The target is an SRPBCC family protein from the Terrabacteria group.

Target sequence: MSTSESAVISVTIDAPFAKVAADLADPYTHSEWATEFIAGPAIAGPEEGTVIVPVPAMGGPTRYKVDADIQRGIIDLYLAPGDAPFGPPLPVRLVTNGDGVDVLWVLGRNEMMDDAAWSGAQASMARELEGLKARHEV

Starting minibinder sequence: NREKLSEEERKEILEAAKKYVKENGLDEKYIMFRLEKDGKVYNISMLEISDDSVVVMAYEYDENGKIKYFILIVKIEELEQ

Predicted complex (target, then binder):
């Protein structure tokens, strides 16, 4: 079996779908709420459409881009440490919820994560998504 | 949630980057090394972002897990001095 354990970490946001989607599609803004994962502000990247964010878990400077279909709520995030090539996307999906939106973040467990690291990653993502919620529900 | 490293720490990190370049050169687009100073360890990274510039980054976590950071765009010629 080549299937890994996964989790969907989600948050419900009482804000317009399009507003939240546009924010998630803009890689420059993510450092303002993902404050456990991203250690400081984004700067322009060397590649078109790419920013650099400081990500300690990936060794520091991390190239970051977003490929989005805002109307369908499809947000695919690409990260690459240093000068490495981009790997497969990290999927984020948005679902209409009345006048608001559910943000679904898929997190996969890799072979290096023991139970504590896996639990910690999920808890960290949940806290950051609460930050995203707070950002939009002002 | 996050704050910049102190002015003194930022100066030490930049000097460490310059020392690294003098001793090892800038042959790679992406360089990582550690600085140990006064009981602290800094993980320092340099990434080429253009023909004449690199970004230097460093970070640490305090006792409460708060991130303190350094990010500076530096001209390559300045690092080679």
């Amino acid at each position: 079996m080549s299937t890994s354990e996964s989790a969907v970490i989600s948050v419900t946001i009482d804000a317009p779908f399009a507003k939240v989607a546009a924010d998630l599609a803009d890689p420059y803004t993510h450092s303002e709420w993902a404050t456990e994962f991203i250690a400081g502000p984004a700067i322009a990247g060397p590649e078109e459409g790419t920013v650099i964010v400081p990500v300690p878990a990936m060794g520091g400077p991390t190239r970051y881009k977003v490929d989005a279909d805002i109307q369908r709520g499809i947000i695919d995030l690409y990260l690459a440490p240093g000068d490495a090539p981009f790997g497969p996307p990290l999927p984020v999906r948005l679902v209409t919820n009345g006048d608001g939106v559910d943000v679904l973040w898929v997190l996969g467990r890799n072979e290096m994560m023991d139970d504590a690291a896996w639990s910690g990653a999920q808890a960290s993502m949940a806290r950051e998504l609460e930050g995203l919620k707070a950002r939009h529900e002002v | 949630n996050r704050e910049k490293l102190s002015e003194e720490e930022r100066k030490e990190i930049l000097e460490a980057a310059k020392k690294y370049v003098k001793e090892n050169g800038l042959d790679e687009k992406y360089i990582m090394f550690r600085l140990e100073k006064d009981g602290k360890v800094y993980n320092i990274s340099m990434l080429e972002i253009s023909d004449d510039s690199v970004v230097v980054m460093a970070y640490e976590y305090d006792e409460n897990g708060k991130i303190k950071y350094f990010i500076l765009i530096v001209k390559i010629e300045e690092l080679e001095q």

Structures and outcomes alike are computed, so every verdict comes from a prediction rather than an experiment.

## Step 1: Y30F and M57K

Q: Binder Tyr30 hydrogen-bonds to the target's Gly59 backbone and touches its Pro61 and Gly82, while binder Met57 lies against target Pro54 and Pro61. Is predicted binding worse or better with Y30F and M57K?

A: Worse, and the binder can no longer be placed reliably. A charge between two prolines may be costly, but the lost tyrosine hydroxyl could also matter. The starting design remains the running best.

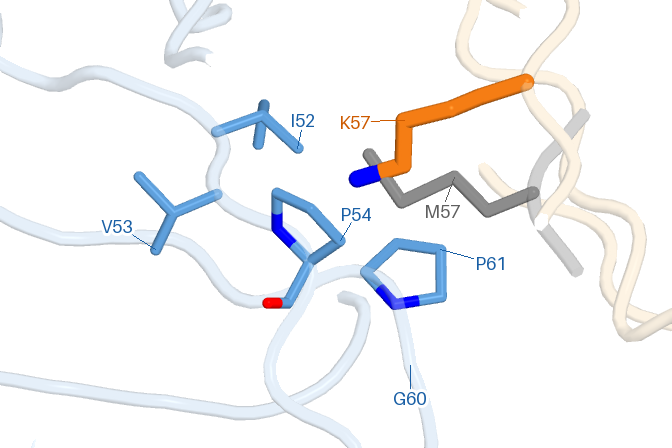
M57K near target Pro54 and Pro61, with the old side chain gray, the new one orange and target residues blue. In every panel, a dashed line is a polar contact in that particular model; the text counts only contacts that most of the models share.

## Step 2: M57V

Q: Would M57V, shortening the side chain that meets target Pro54 and Pro61, hurt how this binder sticks?

A: No, no real effect is predicted, and it is not kept. Val57 touches target Gly60 and Pro61, suggesting that a smaller nonpolar group can serve here.

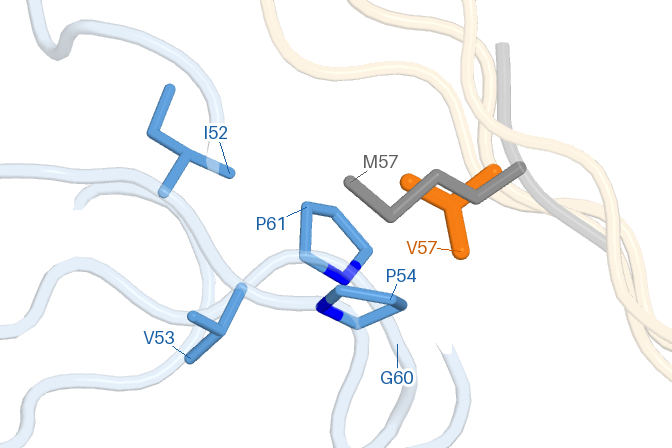
M57V beside target Pro54, Gly60 and Pro61.

## Step 3: R2K and L47R

Q: Binder Arg2 hydrogen-bonds to the target backbone at Ser31 and Ile38; binder Leu47 rests on target Ile52, Pro61 and Gly82. What is the expected effect of R2K with L47R?

A: They are expected to diminish binding and are dropped. No dependable complex emerges. Arginine probably suits leucine's largely nonpolar patch poorly, though neither mutation is isolated.

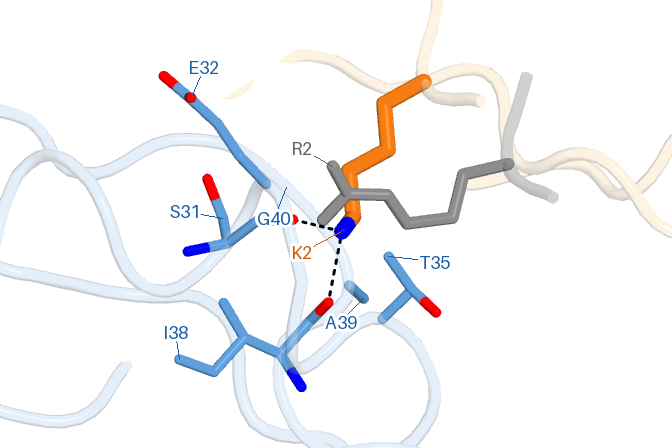
R2K near target Ser31, Ile38 and Ala39.

## Step 4: I67M and Y69F

Q: Binder Ile67 touches target Ala39, and binder Tyr69 touches target Pro41. Is the I67M, Y69F variant predicted to bind more strongly or more weakly than the running best?

A: Neither; it comes out about equal and is not kept. Both positions retain their partners, with Met67 adding target Pro56 and Phe69 adding target Gly40. Similar nonpolar surfaces apparently suffice.

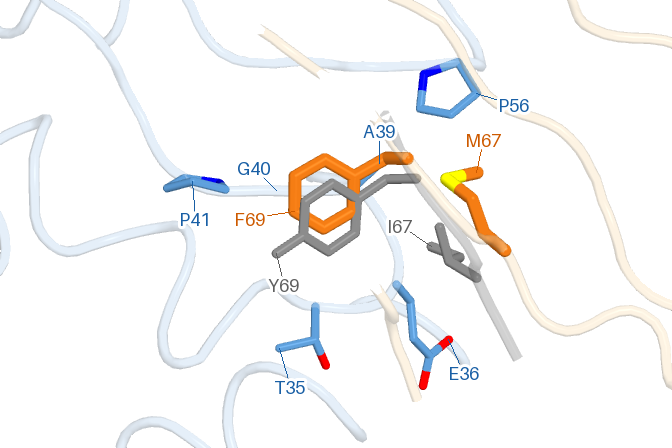
I67M and Y69F with target Ala39, Gly40, Pro41 and Pro56.

## Step 5: R2Y and Y59H

Q: Besides its hydrogen bonds, binder Arg2 contacts target Ala39 and Gly40. Binder Tyr59 leans on target Pro56 and hydrogen-bonds to its backbone. Is modelled binding worse or better with R2Y and Y59H?

A: About unchanged, so the running best stands. Tyr2 hydrogen-bonds to the target's Glu36 backbone and touches its Ile38 and Ala39, while His59 has no lasting contact. The bond to Pro56 may be dispensable, or its loss offset.

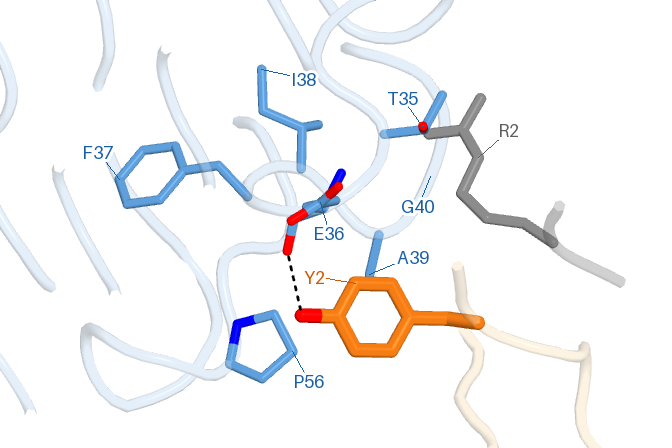
R2Y beside target Glu36, Ile38 and Ala39.

## Step 6: R2W

Q: Would R2W, replacing the arginine that bonds to target Ser31 and Ile38, hurt binding?

A: Yes, it is predicted to hurt and is discarded. The binder's placement becomes uncertain. Since tyrosine was tolerated, tryptophan's size or shape is a likelier problem than the lost charge.

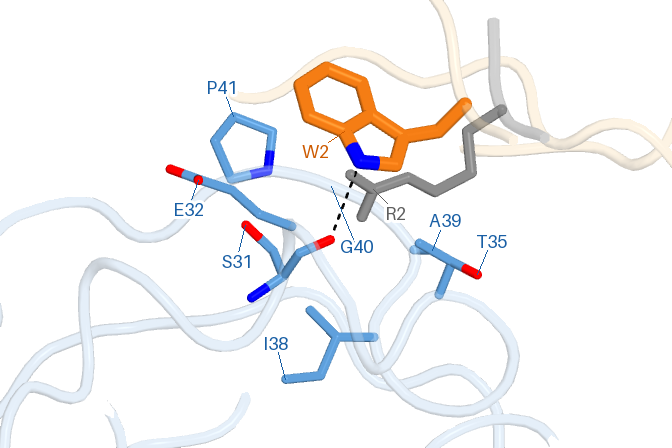
R2W near target Ser31, Thr35 and Ile38.

## Step 7: L47G

Q: What should L47G do, removing the side chain that covers target Ile52, Pro61 and Gly82?

A: It is expected to weaken binding and is not kept. No clear docking arrangement results. Glycine probably leaves the patch uncovered and may loosen the binder's second strand.

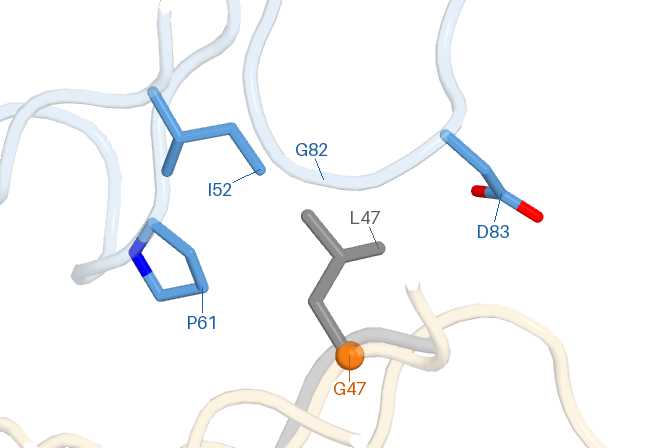
L47G laid onto the earlier design's pose, near target Ile52, Pro61 and Gly82.

## Step 8: M32H and L47W

Q: Binder Met32 grazes target Gly59, while binder Leu47 sits against target Ile52, Pro61 and Gly82. Do M32H and L47W make a stronger or weaker binder?

A: A weaker one, by prediction, so both are dropped. The bound arrangement is unresolved. Tryptophan may overfill leucine's space, although histidine could contribute.

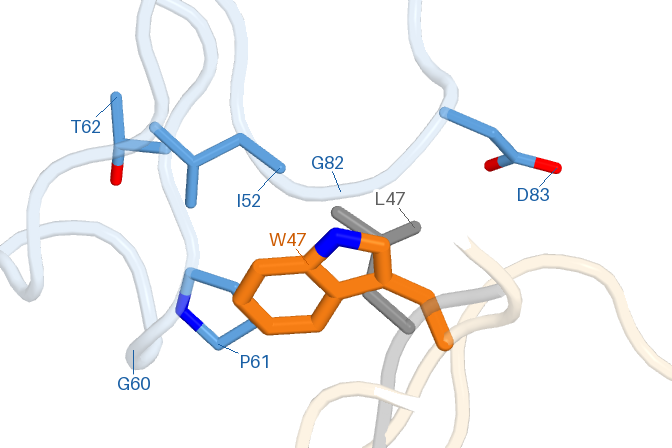
L47W overlaid on the earlier pose, with target Ile52, Pro61 and Gly82.

## Step 9: K29R and L47S

Q: Binder Lys29 just brushes target Asp83, next to the Gly82 that binder Leu47 touches. Is predicted binding worse or better with K29R and L47S?

A: Worse, and neither is kept. There is no trustworthy complex to inspect, but small, polar serine plausibly cannot replace leucine's packing. The share due to K29R is unknown.

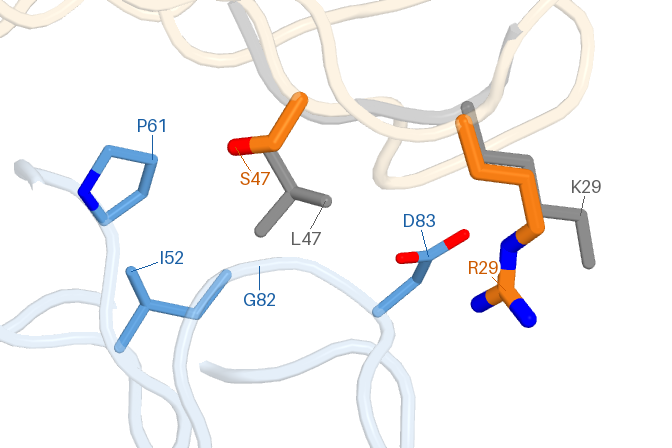
L47S and K29R on the earlier pose, near target Ile52, Pro61 and Asp83.

## Step 10: I73A

Q: Ile73, on the binder's fourth strand, contacts target Ile43. Would I73A hurt binding?

A: No, it is predicted to help, and this becomes the running best. Ala73 still touches target Ile43, which binder Ile71 now reaches too. Less bulk may let the strand settle, but that Ile71 contact also appeared in neutral steps, so it does not explain the gain.

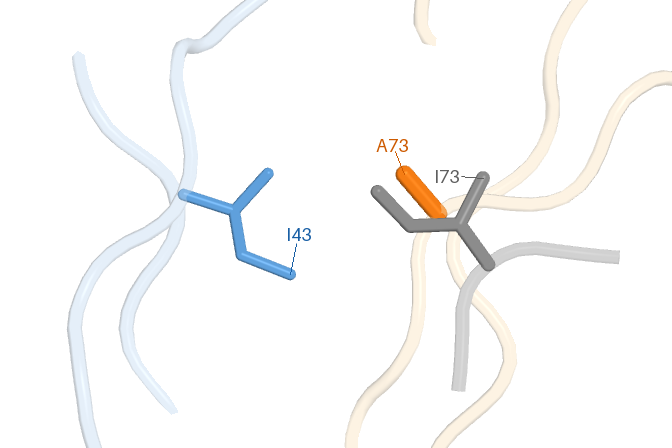
I73A beside target Ile43.

## Step 11: R2N and S45G

Q: Arg2, in a binder loop, bonds to the target backbone at Ser31 and Ile38, and binder Ser45 touches target Pro61. What is the expected effect of R2N with S45G?

A: They are expected to enhance binding greatly, and both carry forward. Asn2 hydrogen-bonds to the backbone of target Thr35, Ile38 and Ala39, while Gly45 scarcely meets Pro61. Binder Met57 gains target Ile52 and Val53 but leaves Gly60, and binder Met32 settles on target Gly59. A short amide may suit this stretch of backbone while glycine makes room, but the credit cannot be divided.

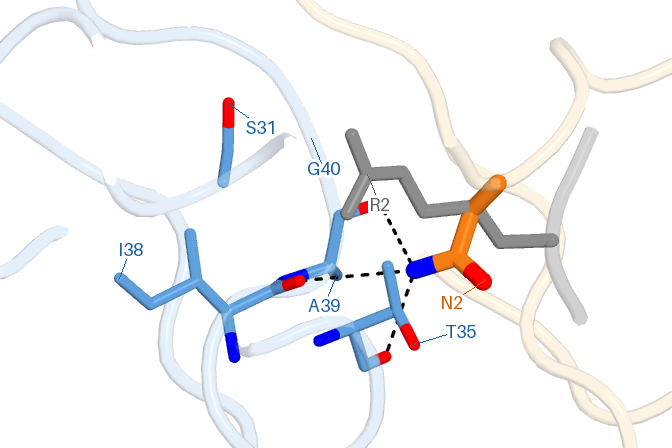
R2N with target Thr35, Ile38 and Ala39.

## Step 12: N1S and Y30F

Q: Binder Asn1 touches target Glu32, and binder Tyr30 now rests on target Pro61 and Gly82. Is the N1S, Y30F variant stronger or weaker than the running best?

A: Neither; its predicted binding is equivalent, and it is not adopted. Ser1 hydrogen-bonds to Glu32, and Phe30 keeps the ring's contacts while adding target Asp83. The hydroxyl appears unnecessary in this design.

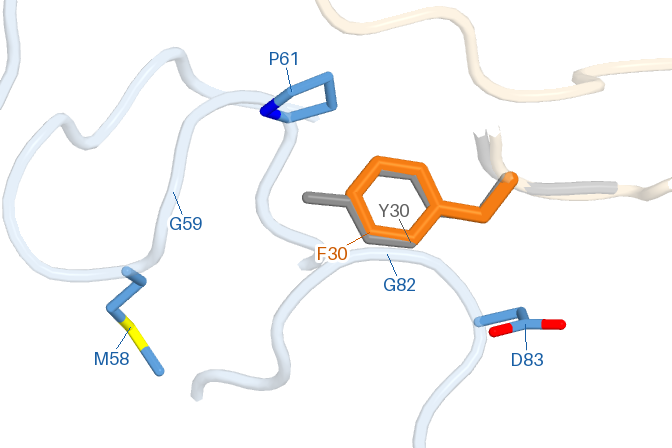
Y30F beside target Pro61, Gly82 and Asp83.

## Step 13: Y59T and I71A

Q: Binder Tyr59 lies on target Pro56, and binder Ile71 meets target Gly40, Pro41, Ile43 and Pro54. Is computed binding worse or better with Y59T and I71A?

A: Better, and both join the running best. Thr59 keeps Pro56, while Ala71 only skims Ile43. Binder Leu47 gains target Asp83, and binder Ile49 gains target Pro46. Together, the smaller side chains may let the sheet sit closer elsewhere.

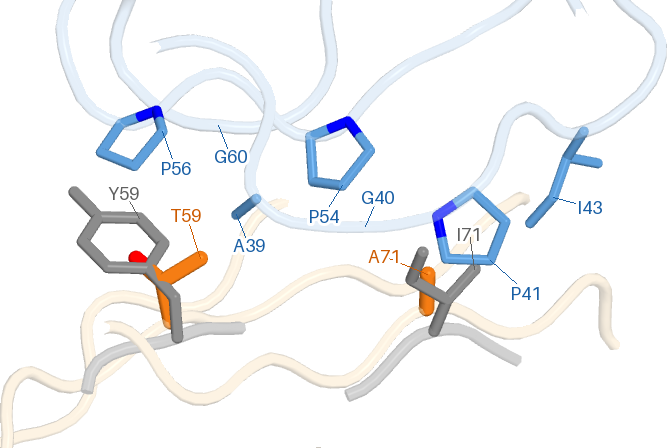
I71A and Y59T with target Pro41, Ile43, Pro54 and Pro56.

## Step 14: Y30A and M46I

Q: Binder Tyr30 covers target Pro61, Gly82 and Asp83, whereas binder Met46 hardly reaches Pro61. Would Y30A with M46I hurt binding?

A: Yes, the pair is predicted to hurt badly and is dropped. Ala30 loses Pro61, and Ile46 remains marginal. Binder Leu47 and Ile67 also lose target Asp83 and Glu36, respectively. Aromatic rings pack well against proline, so the missing ring is the likelier cause, though it is not tested alone.

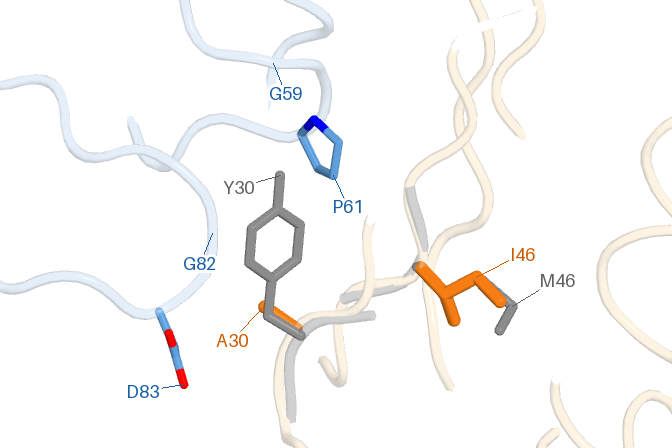
Y30A and M46I near target Pro61, Gly82 and Asp83.

## Step 15: Y30A and I67K

Q: Binder Ile67 contacts target Glu36 and Ala39. What is expected from I67K combined with Y30A, which removes the ring over target Pro61?

A: Sharply diminished binding is expected, so neither is kept. The binder finds no convincing position. Either mutation could be responsible, since both give up nonpolar packing.

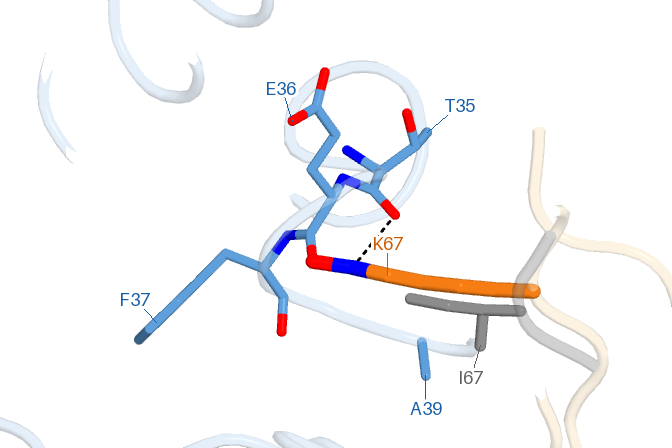
I67K near target Glu36 and Ala39.

## Step 16: N1E and I49N

Q: Binder Asn1 lightly touches target Ser31, Glu32 and Thr35; binder Ile49 rests on target Pro46 and Ile52. Do N1E and I49N give a stronger or weaker binder?

A: Neither; modelled binding is about the same, and the running best stays. Glu1 remains peripheral, while Asn49 hydrogen-bonds to the target's Ala44 backbone, perhaps making up for the lost packing.

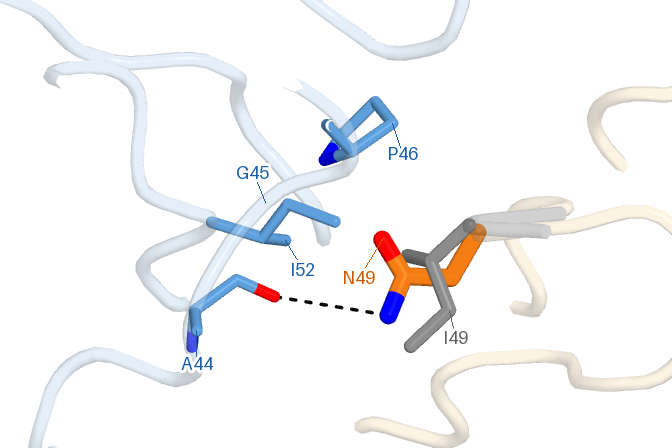
I49N with target Ala44, Pro46 and Ile52.

## Step 17: I67K

Q: Is predicted binding worse or better with I67K alone, replacing the isoleucine against target Glu36 and Ala39?

A: Far worse, and it is discarded. No reliable complex forms in the prediction, so this mutation alone could account for step 15. Despite the nearby glutamate, the site seems to favor nonpolar contact, consistent with its earlier tolerance of methionine.

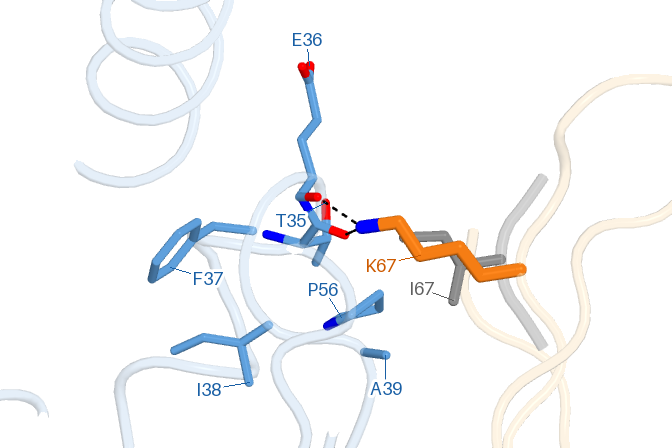
I67K among target Glu36, Phe37, Ala39 and Pro56.

## Step 18: K29R and M57K

Q: Binder Lys29 now contacts target Asp83, and binder Met57 nestles among target Ile52, Val53, Pro54 and Pro61. Would K29R with M57K hurt binding?

A: Yes, a large loss is predicted, and both are dropped. The docking is again uncertain. Burying lysine's charge is the likely cost, echoing step 1, though M57K is never tried alone.

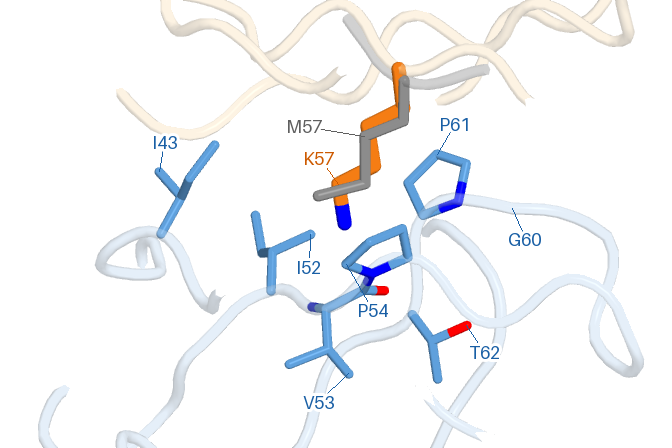
M57K superimposed on the earlier pose, with target Ile52, Val53, Pro54 and Pro61.

## Step 19: L47F

Q: Binder Leu47 now meets target Ile52, Pro61, Arg63, Gly82 and Asp83. What is the expected effect of L47F?

A: It is expected to diminish binding greatly and is not kept. Its contacts cannot be assigned with confidence. Phenylalanine is also nonpolar, so leucine's size and branched shape probably matter.

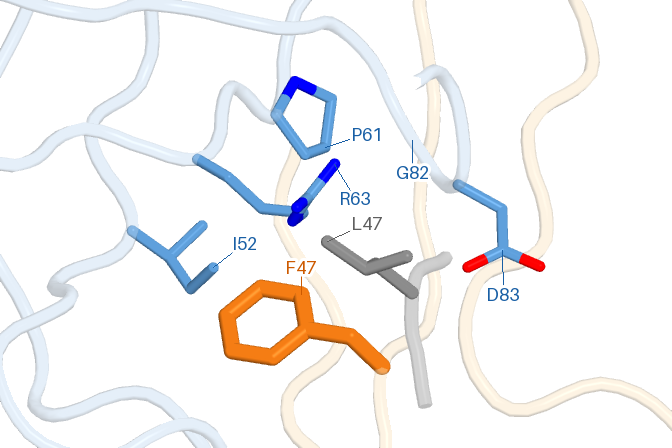
L47F near target Ile52, Pro61, Arg63 and Asp83.

## What the predictions favor

The overall best is the design from step 13, carrying R2N, S45G, Y59T, I71A and I73A. It is predicted to bind far better than the start, with a confidently modelled interface.

Final sequence: NNEKLSEEERKEILEAAKKYVKENGLDEKYIMFRLEKDGKVYNIGMLEISDDSVVVMATEYDENGKIKYFALAVKIEELEQ

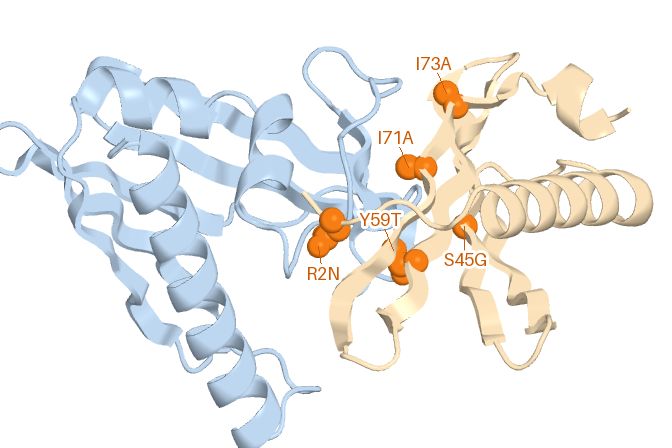
The final complex, with the target pale blue, the binder pale orange and side chains that differ from the start as orange spheres.

The predictions favor a largely nonpolar sheet laid over target Ile52, Pro54 and Pro61. At its center, binder position 47 prefers leucine: every variant replacing it fares worse, including glycine and phenylalanine on their own. Position 57 suits methionine, with valine tolerated in the starting design, and position 30 appears to need an aromatic ring. Position 67 wants a nonpolar side chain against target Ala39, and position 69 accepts tyrosine or phenylalanine over target Pro41.

Around this core, smaller binder residues are favored: alanine at 73, threonine at 59 together with alanine at 71, and glycine at 45 together with an asparagine at 2 that hydrogen-bonds to the target's backbone. Positions 1 and 49 seem more forgiving.

The predictions argue against tryptophan at 2, lysine at 67 and either shrinking or enlarging Leu47. Less directly, they also argue against lysine at 57 and removing the ring at 30.